User: The target is PhnH, a protein of the phosphonate C-P lyase system from the Burkholderia cepacia complex, and the binder is a nanobody.

Target sequence: MSEPIQESHVLARGFGDPVHDAQSCFRILLDALSRPGTQHTFQVELDVEARRRWPAAALASLLTLCDHSTPIWFQKPDASLEDTIGFHANAVATNDVKQASFAYVTDGTDMPAPDSYASGIPTEPENSCTVFIRVDAFAGGRRLNMTGPGIEHSVQIAPVGVDEAFWQLRADSPVQAPLGIDCYLVCGETIVGIPRTTRVELI

Starting nanobody: QVQLVESGGGLVQAEGSLRLSCLVSGDVPGLIAVGWYRQAPGKQREFVARIIGGSNIGYADSVRGRFTISKDNSKKTLYLQMGSLQPEDTAVYYCRLKYGGNYWGQGTQVTVSS

What is the site like?

Advisor: The target offers a hydrophobic helical patch around Phe26 and Leu30, with polar loops nearby, including Asp67 to Thr70 and the stretch around Ser128. Numbering is sequential along each chain, not by an antibody scheme. All structures and binding effects here are computed, not measured.

User: How would binding shift if the nanobody took on S55P+Y99D?

Advisor: It would likely weaken sharply, with no reliable pose predicted. In CDR2, the binder's Ser55 hydrogen-bonds to the target's Ser128, Asp182 and Arg196, while Tyr99 in CDR3 engages the target's Gln23, Phe26 and Arg27. Proline removes a hydroxyl and aspartate replaces a ring with a charge, so either could be responsible.

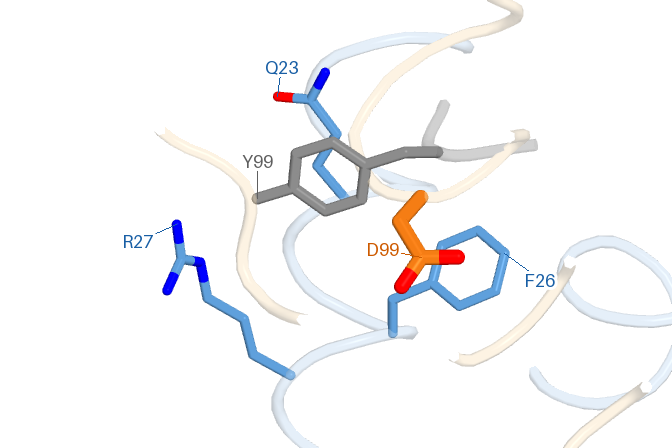
Y99D, overlaid on the earlier pose near the target's Gln23, Phe26 and Arg27, with the old side chain gray, the new one orange and target residues blue. Dashes in these pictures mark polar contacts in a single prediction; the discussion ignores those that don't recur across predictions.

User: Does N56G+R96S raise, lower or preserve binding?

Advisor: It is predicted to lower it greatly, leaving no dependable pose. The binder's Asn56 in CDR2 hydrogen-bonds to the target's Thr130 and Ser101 backbone, and Arg96 in CDR3 forms a salt bridge with the target's Asp67. Both polar side chains are lost at once.

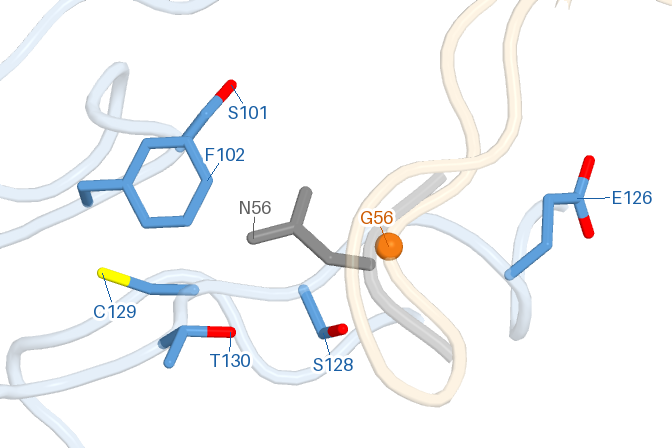
N56G near the target's Ser101, Phe102 and Thr130.

User: If I32F+S55N were adopted, would it be worth keeping?

Advisor: Yes, predicted binding improves, making this the best design so far. In CDR1, the binder's Ile32 touches the target's Phe26 and Leu30; phenylalanine also reaches Leu29, Leu33 and Leu65, plausibly filling the patch better. The binder's Asn55 keeps the backbone bond to the target's Ser128, but trades the Asp182 and Arg196 hydrogen bonds for one to the Pro178 backbone and packing against Arg196. Either mutation may contribute.

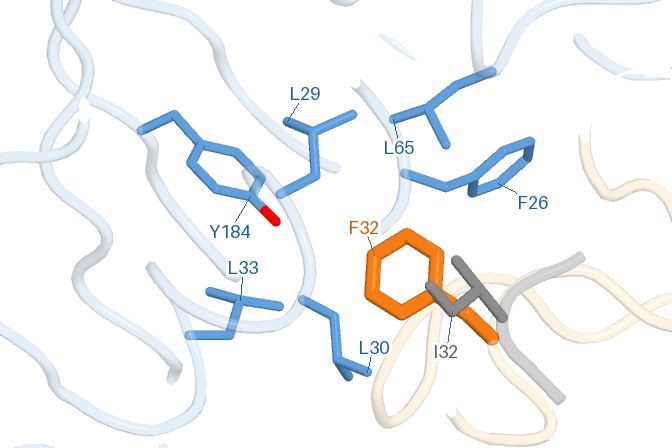
I32F among the target's Phe26, Leu29, Leu30, Leu33 and Leu65.

User: What would R50A+N55Q do to binding?

Advisor: It would probably weaken greatly, and the model cannot place this variant with confidence. The binder's Arg50 in CDR2 rests on the target's Ser69 and Thr70 and hydrogen-bonds to Ser101, which alanine is too short to reproduce. Glutamine at 55 may also misplace the amide that reaches the target's Pro178.

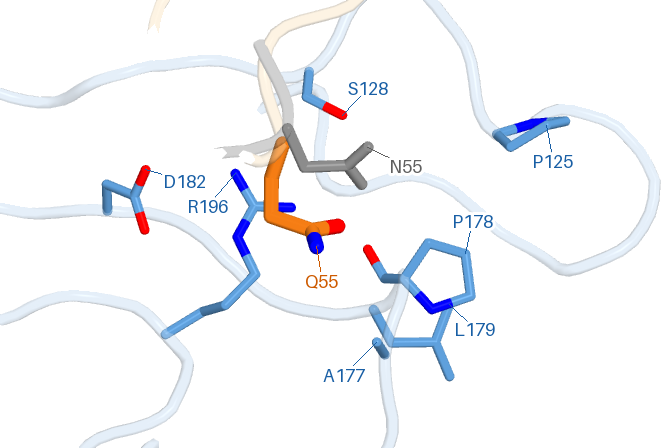
N55Q, overlaid on the earlier pose near the target's Ser128, Pro178 and Arg196.

User: Does I52A+G58S raise, lower or preserve binding?

Advisor: It lowers predicted binding steeply, and no trustworthy pose emerges. In CDR2, the binder's Ile52 packs against the target's Phe102, while Gly58 only grazes the target's Asn127. Alanine may leave a hydrophobic gap, or serine may disturb the local backbone.

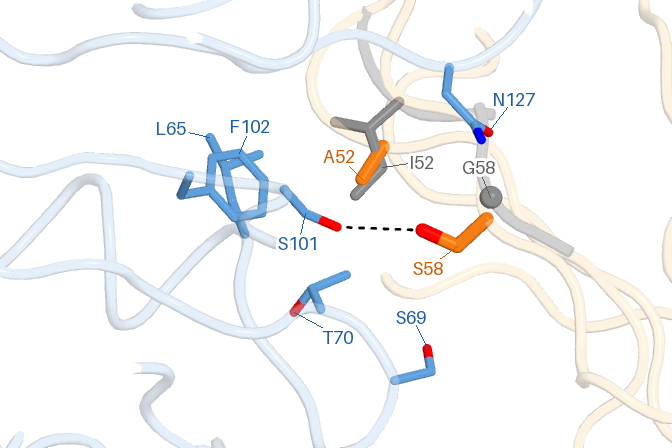
I52A+G58S near the target's Phe102 and Asn127.

User: Would K98W+G100S be worth keeping?

Advisor: No, predicted binding falls heavily, without a credible pose. In CDR3, the binder's Lys98 lies against the target's Phe26 and Leu65, and Gly100 skims the helix around the target's Val19 and Gln23. Both replacements add bulk where room may be scarce.

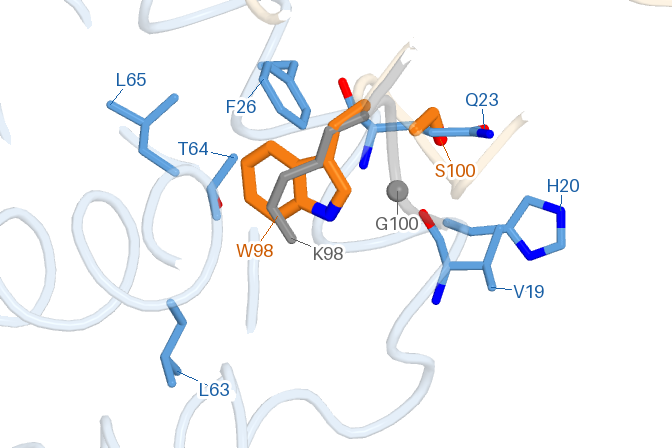
K98W+G100S, overlaid on the earlier pose near the target's Val19, Gln23, Phe26 and Leu65.

User: How would binding shift with G53L+Y99F?

Advisor: It would probably strengthen greatly, and this becomes the best design so far. The binder's Gly53 in CDR2 has no lasting contact, whereas leucine nestles against the target's Phe26, Leu30, Leu33, Leu65 and Tyr184. The binder's Phe99 loses the hydrogen bond to the target's Arg27 but keeps its Gln23 and Phe26 contacts. Burying leucine is the likelier explanation, though neither mutation is tested alone.

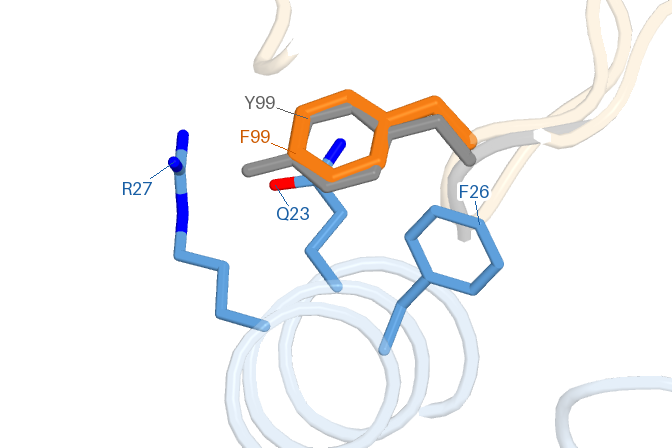
Y99F beside the target's Gln23, Phe26 and Arg27.

User: Does F32S+F99V raise, lower or preserve binding?

Advisor: It is expected to lower it. At binder position 32, serine keeps the target's Phe26 but loses Leu30. At 99, valine touches the target's Val19 and Gln23, giving up Phe26 and the backbone bond to Gln23. Removing both rings probably leaves the hydrophobic patch less well covered.

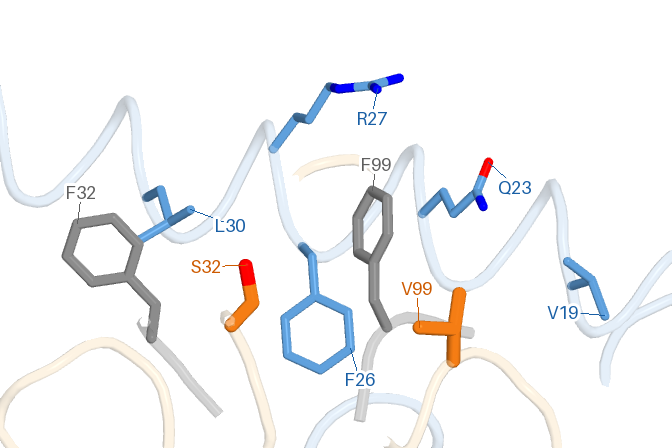
F32S+F99V near the target's Val19, Gln23, Phe26 and Leu30.

User: If P29R+G101N were adopted, would it be worth keeping?

Advisor: No, predicted binding declines. The binder's Pro29 in CDR1 sits on the target's Phe26 and Leu30. Arginine leaves both and lies against the target's Arg27, where like charges may repel. At binder position 101 in CDR3, asparagine only brushes the target's Val19, as glycine does.

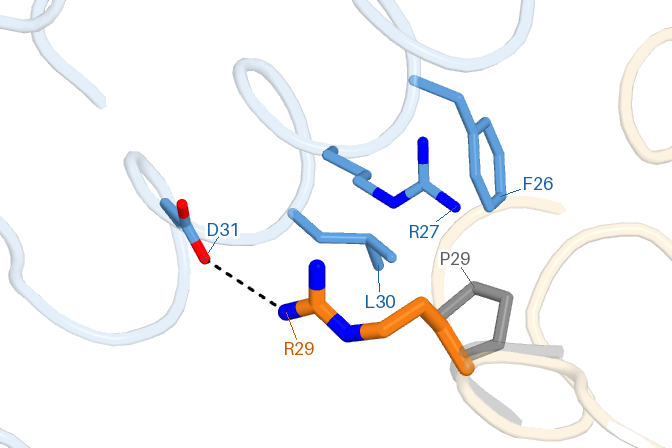
P29R near the target's Phe26, Arg27 and Leu30.

User: How would binding shift with N55V+G100L?

Advisor: It would likely weaken substantially. The binder's Val55 preserves backbone bonds to the target's Ser128 and Arg196, but its nonpolar side chain now presses on the charged Asp182. Leu100 packs against the target's Val19, which glycine only grazes. Meanwhile, the binder's Pro29 loses the target's Phe26 and Leu30, suggesting that the nanobody sits differently.

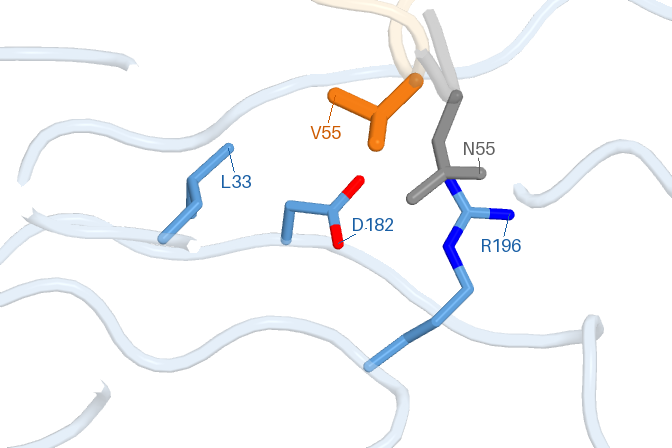
N55V beside the target's Asp182 and Arg196.

User: Does P29Y+A33I raise, lower or preserve binding?

Advisor: It lowers it in the prediction. In CDR1, the binder's Tyr29 keeps the target's Phe26 and Leu30 and adds Arg27, while Ile33 keeps Phe26 and adds Leu65. The binder's framework Arg64 loses a hydrogen bond to the target's Asn127, but the contacts do not clearly explain the decline.

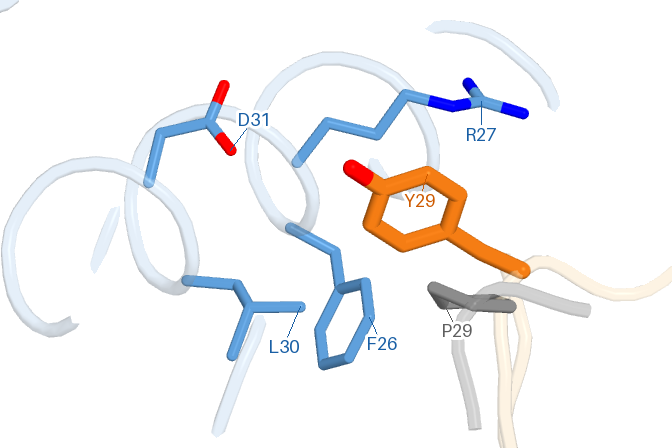
P29Y near the target's Phe26, Arg27 and Leu30.

User: Would G100A+G101A be worth keeping?

Advisor: No, computed binding drops sharply. Both binder glycines lightly touch the target's Val19; Ala100 now packs against it and Ala101 drifts out of contact. The binder's Pro29 leaves the hydrophobic patch, and Ile57 loses a backbone pairing with the target's Ser128. Every variant replacing Gly100 has fared much worse, so CDR3 may need its small size or flexibility, although each carries another mutation.

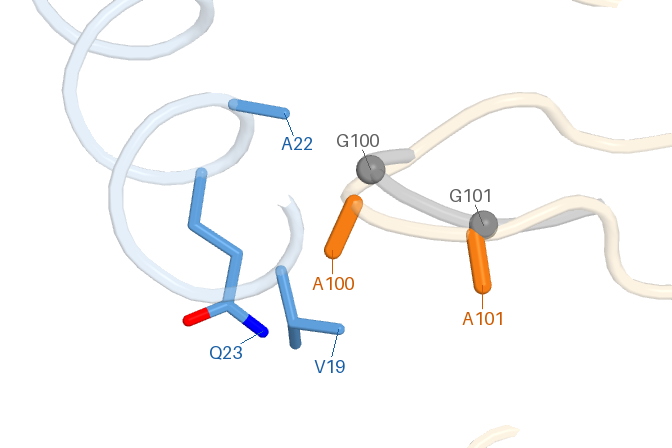
G100A+G101A beside the target's Val19, Ala22 and Gln23.

User: How would binding shift with F32W+A33L?

Advisor: It would probably weaken considerably. The binder's Trp32 touches the target's Phe26 and Leu30 just as phenylalanine does, and Leu33 adds the target's Leu65 to alanine's Phe26 contact. However, the binder's Leu53 loses the target's Leu30 and Leu33, and Ile52 loses Phe102. The larger CDR1 side chains may crowd CDR2 out of position.

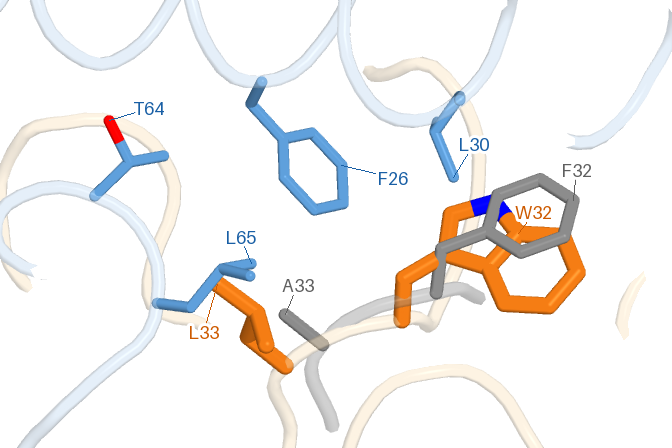
F32W+A33L near the target's Phe26, Leu30 and Leu65.

User: Does N55S+K98L raise, lower or preserve binding?

Advisor: It is predicted to lower it greatly, with no convincing pose. The binder's Lys98 hydrogen-bonds to the backbone of the target's Cys66, and leucine has no side-chain donor. Serine shortens binder residue 55, which rests on the target's Arg196. This variant cannot separate the two effects.

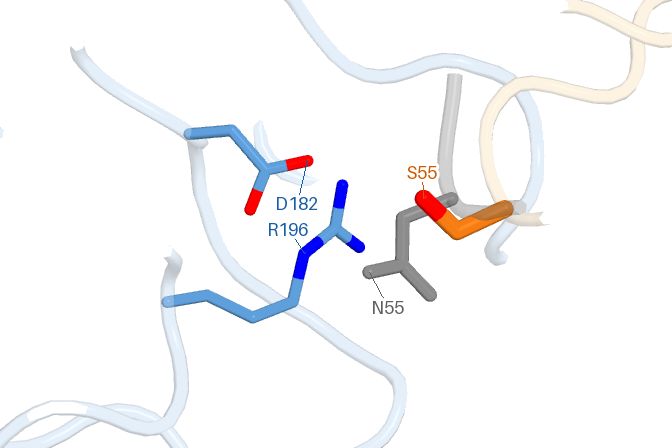
N55S near the target's Asp182 and Arg196.

User: If K98L+G100R were adopted, would it be worth keeping?

Advisor: No, predicted binding again falls steeply and the pose is unresolved. The binder loses the lysine that bonds to the target's Cys66, and a long, charged side chain replaces the glycine next to the target's Val19, Ala22 and Gln23. Either could upset how CDR3 fits.

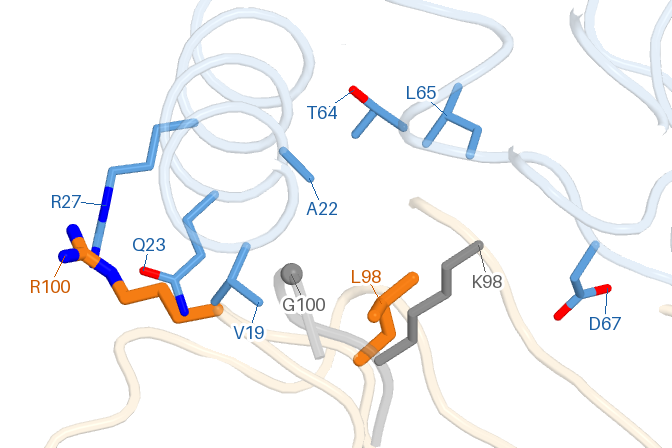
K98L+G100R, overlaid on the earlier pose near the target's Val19, Ala22, Gln23 and Leu65.

User: How would binding shift with N55S+G101E?

Advisor: It would probably strengthen, giving a new best design so far. The binder's Ser55 keeps backbone bonds to the target's Ser128 and Arg196 and regains a hydrogen bond to Asp182. Glu101 packs against the target's Val19 more fully than glycine, and the binder's Phe99 now reaches the target's Arg27. The credit cannot be divided, but serine's fit here points to K98L as the problem in N55S+K98L.

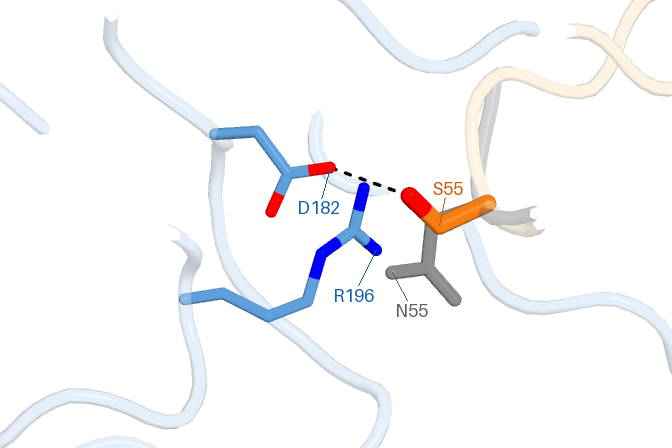
N55S beside the target's Asp182 and Arg196.

User: Does F99M+Y103F raise, lower or preserve binding?

Advisor: It is expected to lower it. At binder position 99, methionine keeps only packing against the target's Gln23, losing Phe26, Arg27 and the backbone bond. Residue 103 in CDR3 goes from grazing the target's Gln23 to resting on Val19. The binder's Leu53 also loses the target's Phe26 and Leu30, so the ring at 99 may help seat the wider interface.

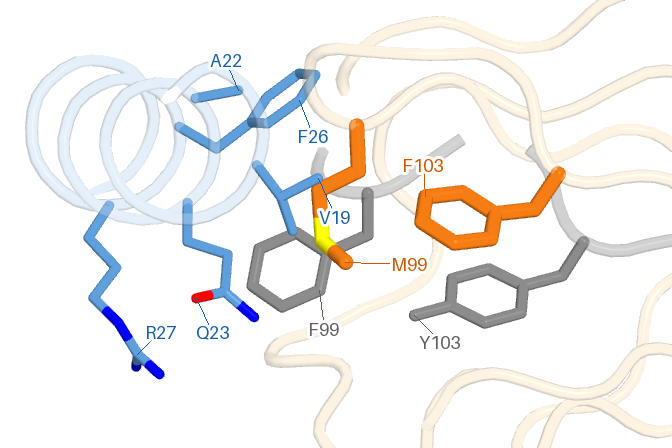
F99M+Y103F near the target's Val19, Gln23, Phe26 and Arg27.

User: Which design is best overall?

Advisor: The one carrying I32F+G53L+Y99F+G101E, with position 55 back to serine. It has a confidently modelled interface and is predicted to bind far better than the starting nanobody.

Final sequence: QVQLVESGGGLVQAEGSLRLSCLVSGDVPGLFAVGWYRQAPGKQREFVARIILGSNIGYADSVRGRFTISKDNSKKTLYLQMGSLQPEDTAVYYCRLKFGENYWGQGTQVTVSS

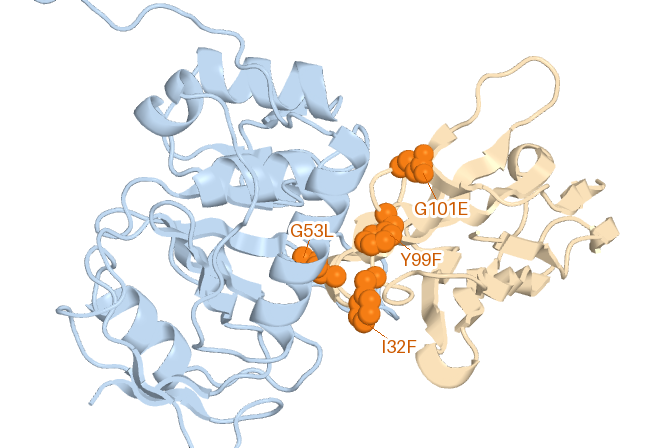
The whole final complex, with the target pale blue, the binder pale orange and side chains that differ from the start as orange spheres.

User: What does this target want from a binder?

Advisor: The predictions favor well-fitted hydrophobic cover over the target's Phe26 and Leu30 patch. The binder supplies it with leucine at 53, phenylalanine at 32 and 99, and compact Pro29 and Ala33, while Ile52 meets the target's Phe102.

Around that core, they favor polar partners: the binder's Ser55 for the target's Asp182, Arg50 and Asn56 for Ser101, Arg96 for Asp67, and Lys98 for the Cys66 backbone. The binder's framework Tyr37 and Phe47 rest on the target's His68 and Ser69, and glutamate is accommodated at binder position 101.

Because the mutations come in pairs, individual preferences remain inferences. Still, the predictions argue against stripping those polar side chains, replacing Gly100, losing the ring at 99, putting positive charge beside the target's Arg27, or adding further bulk at binder positions 29, 32 and 33.